Designing a minibinder against the bacterial toxin RelE

Our target is the bacterial addiction module toxin RelE: MKFIVEKLPAAAAEINALEQSQKELLNKEYETIEKQGLEYVRVRPLQKEIFEIKSNELRSLFKYKAGAIIVIGVVFVKKTQKTPKEKIKLAIKRLKEV

We start from this helical minibinder of 69 residues: MIATLKALFASGDKKALRDYMRKMWKVVEKRKGEDTEEAIQDDDKKFDNIGDDPAALESAYYIVLALLA

The site centres on the RelE strand running from Arg42 to Gln47, its flanking loops, and a hydrophobic patch formed by Leu38, Phe51, Phe62 and Tyr64. The binder's second and third helices meet the strand, while its fourth covers the patch. Every structure and outcome here is computed, by predicting the complex and assessing its interface, and none is measured. Substitutions are always in the binder, and we compare each variant with the best design so far, the current lead.

Glutamate 29 to leucine leaves us with a far stronger predicted binder. The glutamate, in the second helix, forms a salt bridge with RelE's Arg44, whereas leucine has no lasting contact with the target. Elsewhere, the binder's Lys32 and Ser59 gain hydrogen bonds to the target backbone at Glu39 and Glu49, so the benefit may be indirect, through better seating. This variant becomes the lead.

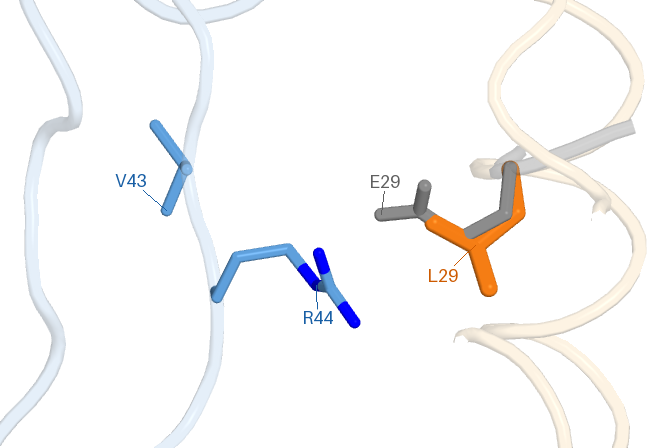
Glutamate 29 to leucine near RelE's Val43 and Arg44, with the old side chain gray, the new one orange and target residues blue. These views use one predicted model apiece and draw its polar contacts as dashes; a bond that most other predictions lack is treated as absent in the text.

With lysine 32 to histidine and aspartate 42 to tyrosine, predicted binding strength is far lower than for the current lead. Lys32 hydrogen bonds to the backbone of RelE's Glu39 and Val41, while the binder's Asp42 only grazes target Arg44. The variant cannot be placed reliably on the target, so we can neither describe its contacts nor blame one substitution.

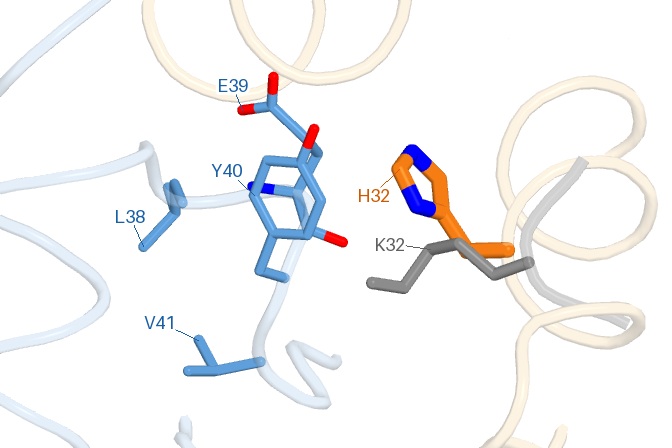
Lysine 32 to histidine, laid onto the lead's pose, beside RelE's Leu38 through Val41.

After isoleucine 50 to glutamate, modelled binding deteriorates. This third-helix residue goes from brushing RelE's Lys48 to packing against it and hydrogen bonding to its backbone. But the binder's Asn49 loses its own backbone bond to Lys48, along with its contact with target Gln47. The new bond seems to come at its neighbour's expense.

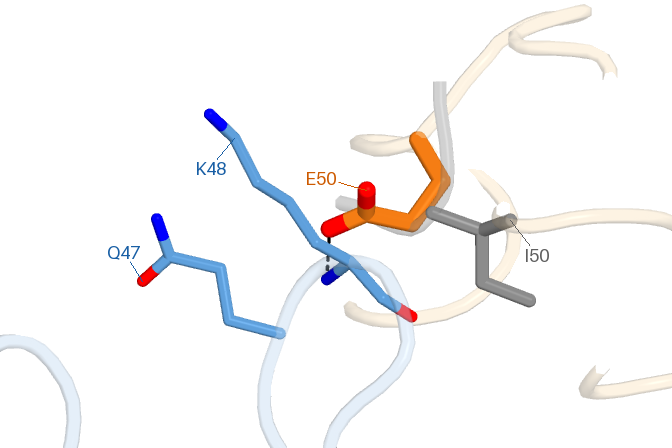
Isoleucine 50 to glutamate, with RelE's Gln47 and Lys48.

Asparagine 49 to phenylalanine is predicted to leave complex formation about unaffected. Either residue rests against RelE's Gln47 and makes a backbone-to-backbone hydrogen bond with its Lys48. That bond needs no particular side chain, which may explain the tolerance. We keep the lead.

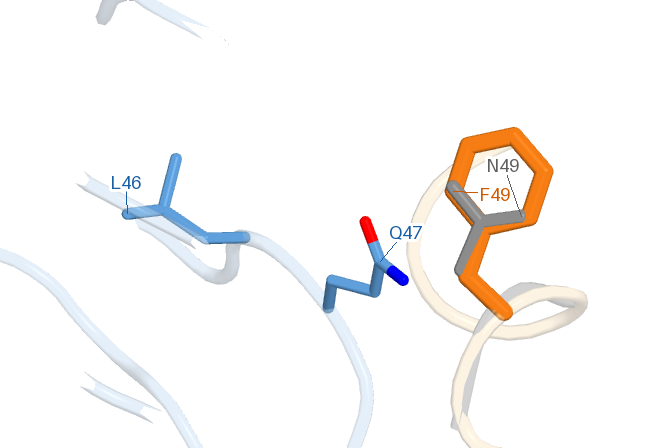
Asparagine 49 to phenylalanine, beside RelE's Leu46 and Gln47.

Lysine 32 to isoleucine gives a predicted binder about as good as the lead, and is not kept. Hydrogen bonds to the target backbone give way to packing against RelE's Glu39, Arg42 and Val43. The binder's Glu34 gains salt bridges to target Arg44 and Lys54, while its Asn49 loses hold, so gains and losses plausibly cancel.

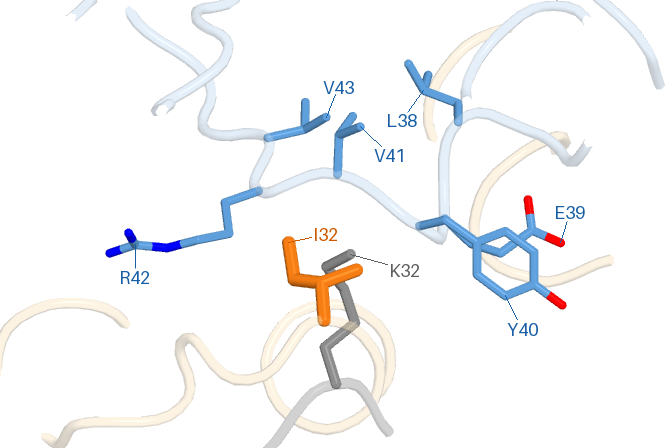
Lysine 32 to isoleucine, alongside RelE's Leu38 through Val43.

For alanine 39 to glutamine with alanine 55 to lysine, computed binding strength seems level with the lead. The glutamine lies against RelE's Arg44, which alanine hardly reaches, and the lysine only skims target Glu49 and Lys96. Placing opposite charges near each other yields no salt bridge here, and neither change is retained.

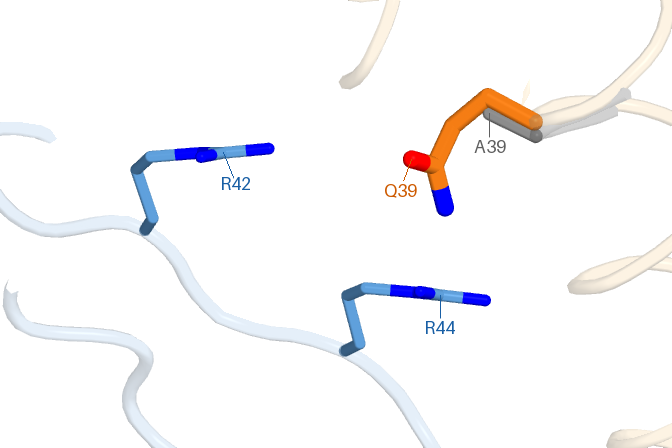
Alanine 39 to glutamine, with RelE's Arg42 and Arg44.

After serine 59 to phenylalanine, predicted binding deteriorates sharply. The serine, in the fourth helix, hydrogen bonds to the backbone of RelE's Glu49 and Tyr64. Phenylalanine gives up those bonds and reaches across the hydrophobic patch, but the binder shifts, and its Trp25 loses target Val43, Pro45 and Phe51. The ring apparently fits only by displacing other parts of the interface.

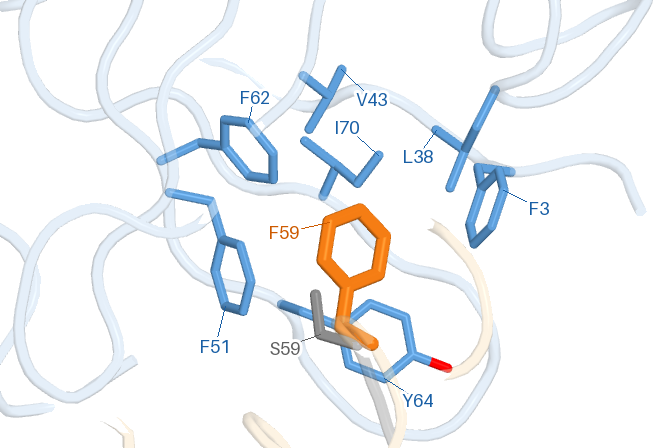
Serine 59 to phenylalanine, with the old binder laid onto the new pose, among RelE's Phe3, Leu38, Phe51, Phe62 and Tyr64.

Aspartate 43 to glutamine with isoleucine 63 to valine is expected to strongly disfavor complex formation. In the lead, Asp43 forms a salt bridge with RelE's Arg44, and Ile63 sits against its Phe51, Phe62 and Tyr64. No trustworthy arrangement emerges for the variant. Losing the charge, shortening the hydrophobic side chain, or both could be responsible.

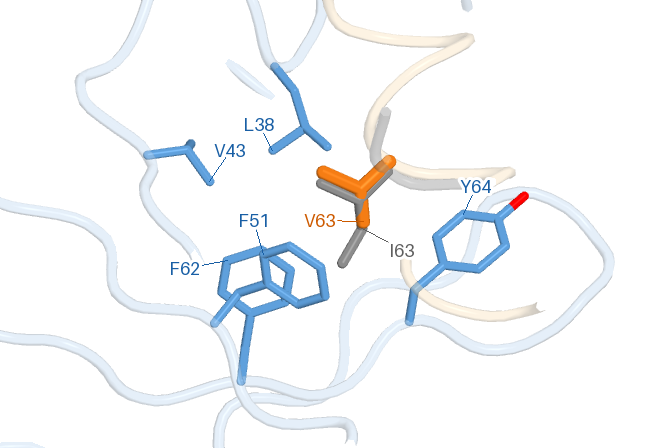
Isoleucine 63 to valine, with RelE's Leu38, Val43, Phe51, Phe62 and Tyr64.

Alanine 66 to serine makes a stronger predicted binder. Near the end of the fourth helix, alanine touches RelE's Met1 and Phe3. Serine keeps the Phe3 contact, and the binder's Lys32 gains a hydrogen bond to the backbone of target Leu38. A small polar group may suit this edge of the patch, though the contacts explain little. We carry the serine forward.

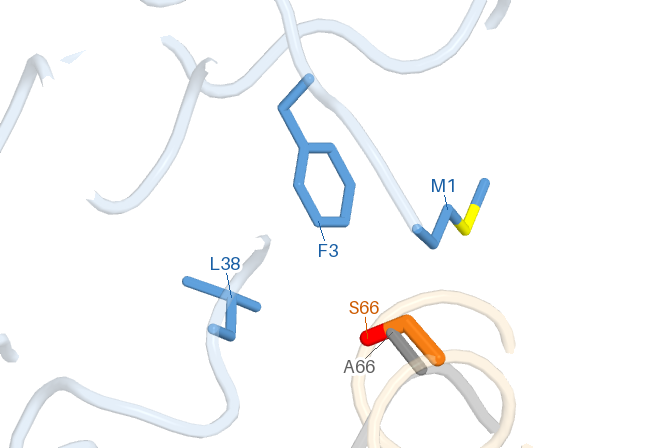
Alanine 66 to serine, beside RelE's Met1, Phe3 and Leu38.

With lysine 46 to tyrosine and alanine 69 to glutamine, modelled binding strength is higher than for the current lead. Tyrosine, in the third helix, keeps lysine's contacts with RelE's Pro45 and Leu46, adds Gln47, and hydrogen bonds to the backbone of Lys48. The terminal glutamine just brushes target Met1 and Glu39. A ring lying along the strand is an attractive explanation, but the two effects are not separated. Both substitutions join the lead.

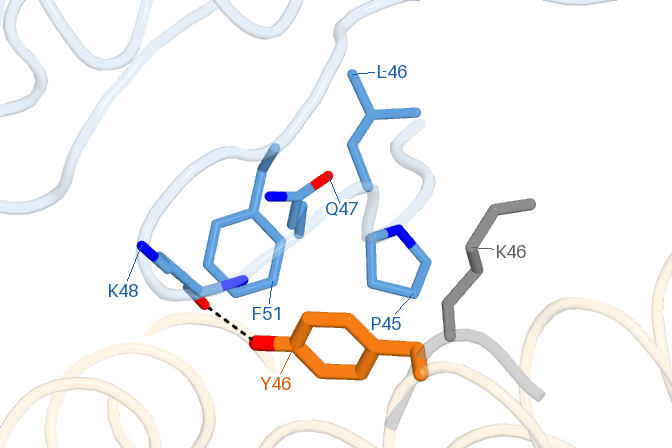
Lysine 46 to tyrosine, with RelE's Pro45 through Lys48 and Phe51.

After lysine 32 to leucine, predicted binding remains comparable. Leucine drops the hydrogen bonds to the target backbone and makes only glancing contact with RelE's Val41 and Arg42, while the binder's Ser66 gains a backbone bond to target Glu39. As with isoleucine, lysine's bonds look replaceable, though the lead stays unchanged.

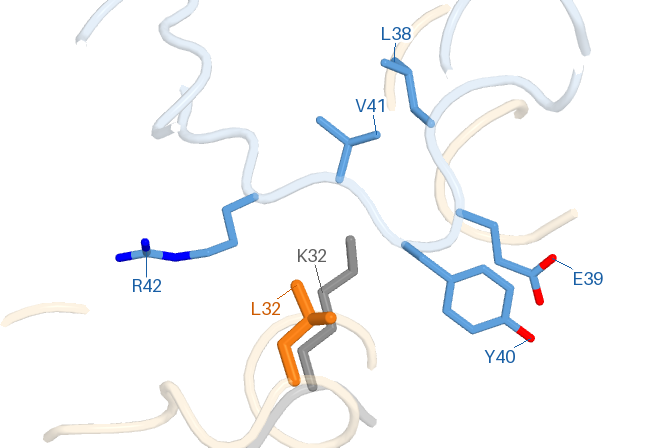
Lysine 32 to leucine, alongside RelE's Leu38 through Arg42.

Tyrosine 46 to valine with serine 66 to tyrosine is predicted to greatly disfavor complex formation. Valine still touches RelE's Pro45 and Leu46, but loses Gln47 and the bond to Lys48. In the current lead, Ser66 hydrogen bonds to the backbone of target Met1 and Leu38; tyrosine trades those bonds for one to target Glu39. Both positions surrender backbone bonds, and either loss may matter.

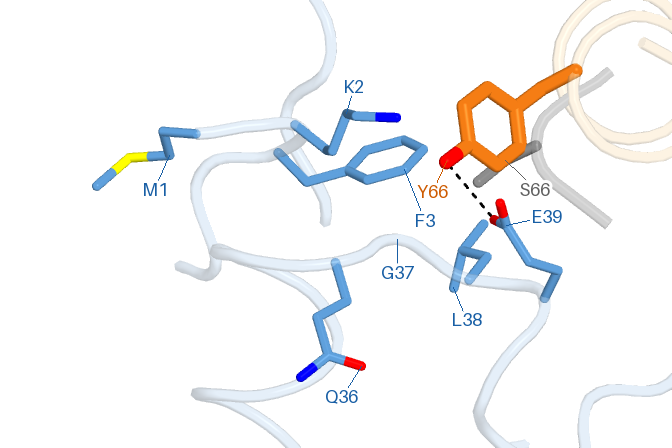
Serine 66 to tyrosine, near RelE's Met1, Phe3, Leu38 and Glu39.

Glutamate 34 to tryptophan with alanine 60 to isoleucine leaves a weaker predicted binder. In the binder's loop, tryptophan keeps contact with RelE's Arg42 but cannot keep the salt bridge. Isoleucine presses on target Phe51, which alanine scarcely meets, while the binder's Trp25 loses that same ring. The cost could lie in lost charge pairing or in crowding.

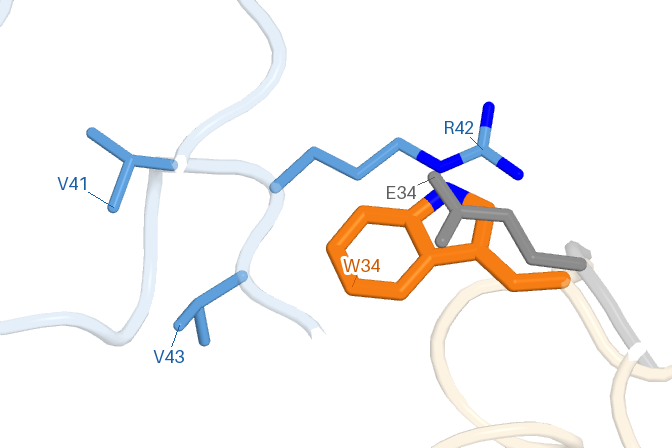
Glutamate 34 to tryptophan, with RelE's Val41, Arg42 and Val43.

For tyrosine 46 to tryptophan with isoleucine 63 to serine, computed binding strength falls far below the lead's. Tryptophan preserves much of the packing on the strand and the bond to RelE's Lys48. Serine, however, abandons target Leu38, Phe51 and Phe62 for a hydrogen bond and contact with Tyr64. Uncovering the hydrophobic patch is a likely cause, although we cannot clear the tryptophan.

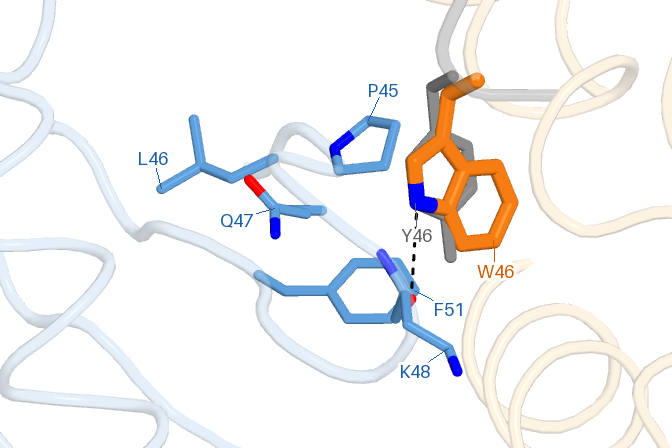
Tyrosine 46 to tryptophan, with RelE's Pro45 through Lys48 and Phe51.

After tryptophan 25 to alanine and leucine 67 to valine, modelled binding stays about the same. Alanine loses the ring's contacts with RelE's Arg44, Pro45 and Phe51, and valine keeps target Leu38 but loses target Val43. The contacts do not explain why so much packing can go at so little cost. The lead stands.

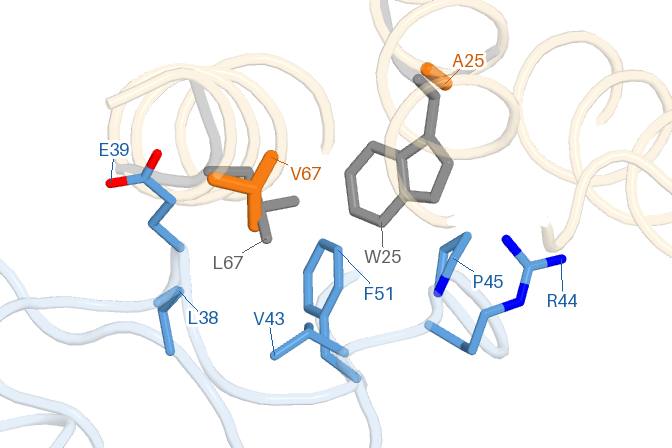
Leucine 67 to valine and tryptophan 25 to alanine, with RelE's Leu38, Val43, Arg44, Pro45 and Phe51.

Alanine 56 to threonine with leucine 65 to valine is expected to leave complex formation essentially unaffected. Threonine rests on RelE's Lys48 as alanine does, and valine loses only a faint touch on target Met1. Little changes at the interface, and neither is adopted.

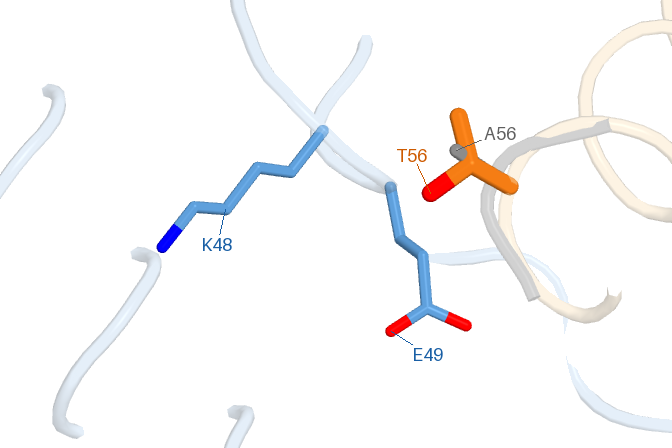
Alanine 56 to threonine, beside RelE's Lys48 and Glu49.

Aspartate 43 to valine with asparagine 49 to aspartate gives a stronger predicted binder. The valine stays against RelE's Pro45, a nonpolar surface that should suit it, and the binder's Glu34 takes over the salt bridge to target Arg44. The binder's Tyr46 also gains packing on target Lys48 and Phe51. Binder position 49 has no persistent contact before or after, but its new charge could still contribute. Both substitutions are kept.

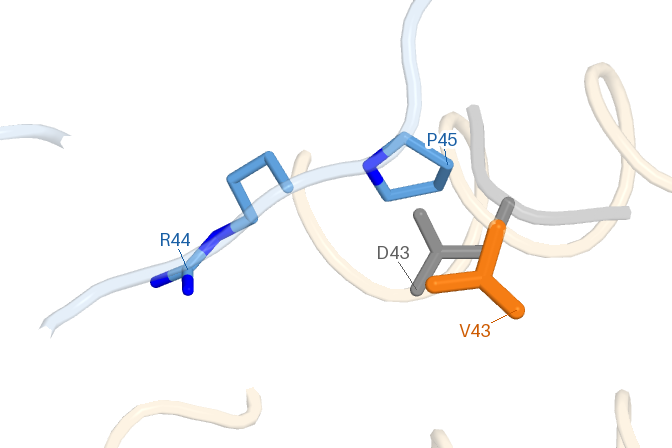
Aspartate 43 to valine, with RelE's Arg44 and Pro45.

With tyrosine 62 to leucine and isoleucine 63 to phenylalanine, predicted binding strength is far lower than for the current lead. Leucine retains RelE's Tyr64 but loses its Met1. Phenylalanine gains target Val43 and Tyr64 but loses Phe62, and farther away the salt bridge from binder Glu34 to target Arg44 breaks. Reshaping this face of the helix may disturb the wider fit, even though it stays hydrophobic.

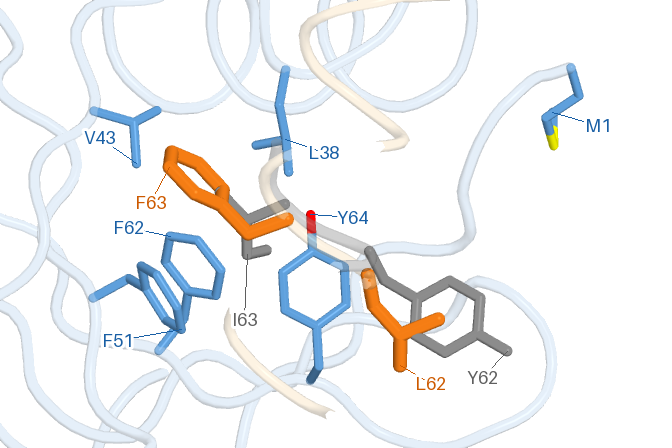
Isoleucine 63 to phenylalanine and tyrosine 62 to leucine, among RelE's Met1, Leu38, Val43, Phe51, Phe62 and Tyr64.

The best design overall carries Leu29, Val43, Tyr46, Asp49, Ser66 and Gln69, and is predicted to bind far better than the start: MIATLKALFASGDKKALRDYMRKMWKVVLKRKGEDTEEAIQDVDKYFDDIGDDPAALESAYYIVLSLLQ

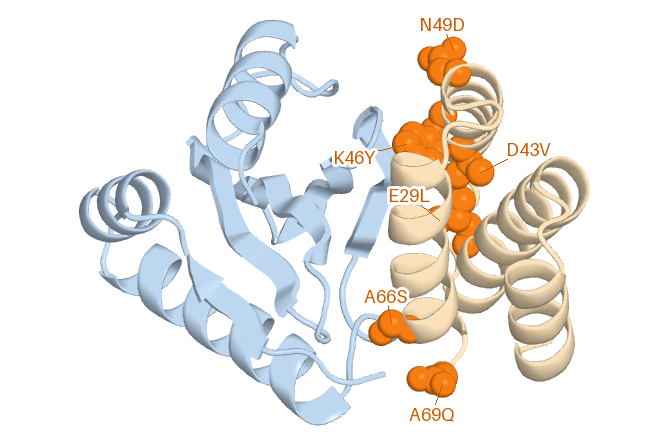
The final complex, with RelE pale blue, the binder pale orange, and side chains that differ from the start as orange spheres.

So what does RelE want from a binder? On its hydrophobic patch, the predictions favor isoleucine at binder position 63, flanked by small polar residues at 59 and 66 that can reach the target backbone. Every variant replacing Ile63 fares far worse, though each carries a second substitution. Along the target strand, they favor a binder with tyrosine at 46, valine at 43 and a glutamate at 34 to meet RelE's arginines, again on the evidence of paired changes. At binder position 29, leucine is much preferred to glutamate despite the lost salt bridge.

There is more freedom at binder position 32, which accepts lysine, isoleucine or leucine, and at 49, and even the binder's well-packed Trp25 appears dispensable. The predictions argue against phenylalanine at 59, glutamate at 50 and, less certainly, a large ring at 66. Above all, they favor additions that leave the strand and the patch engaged together.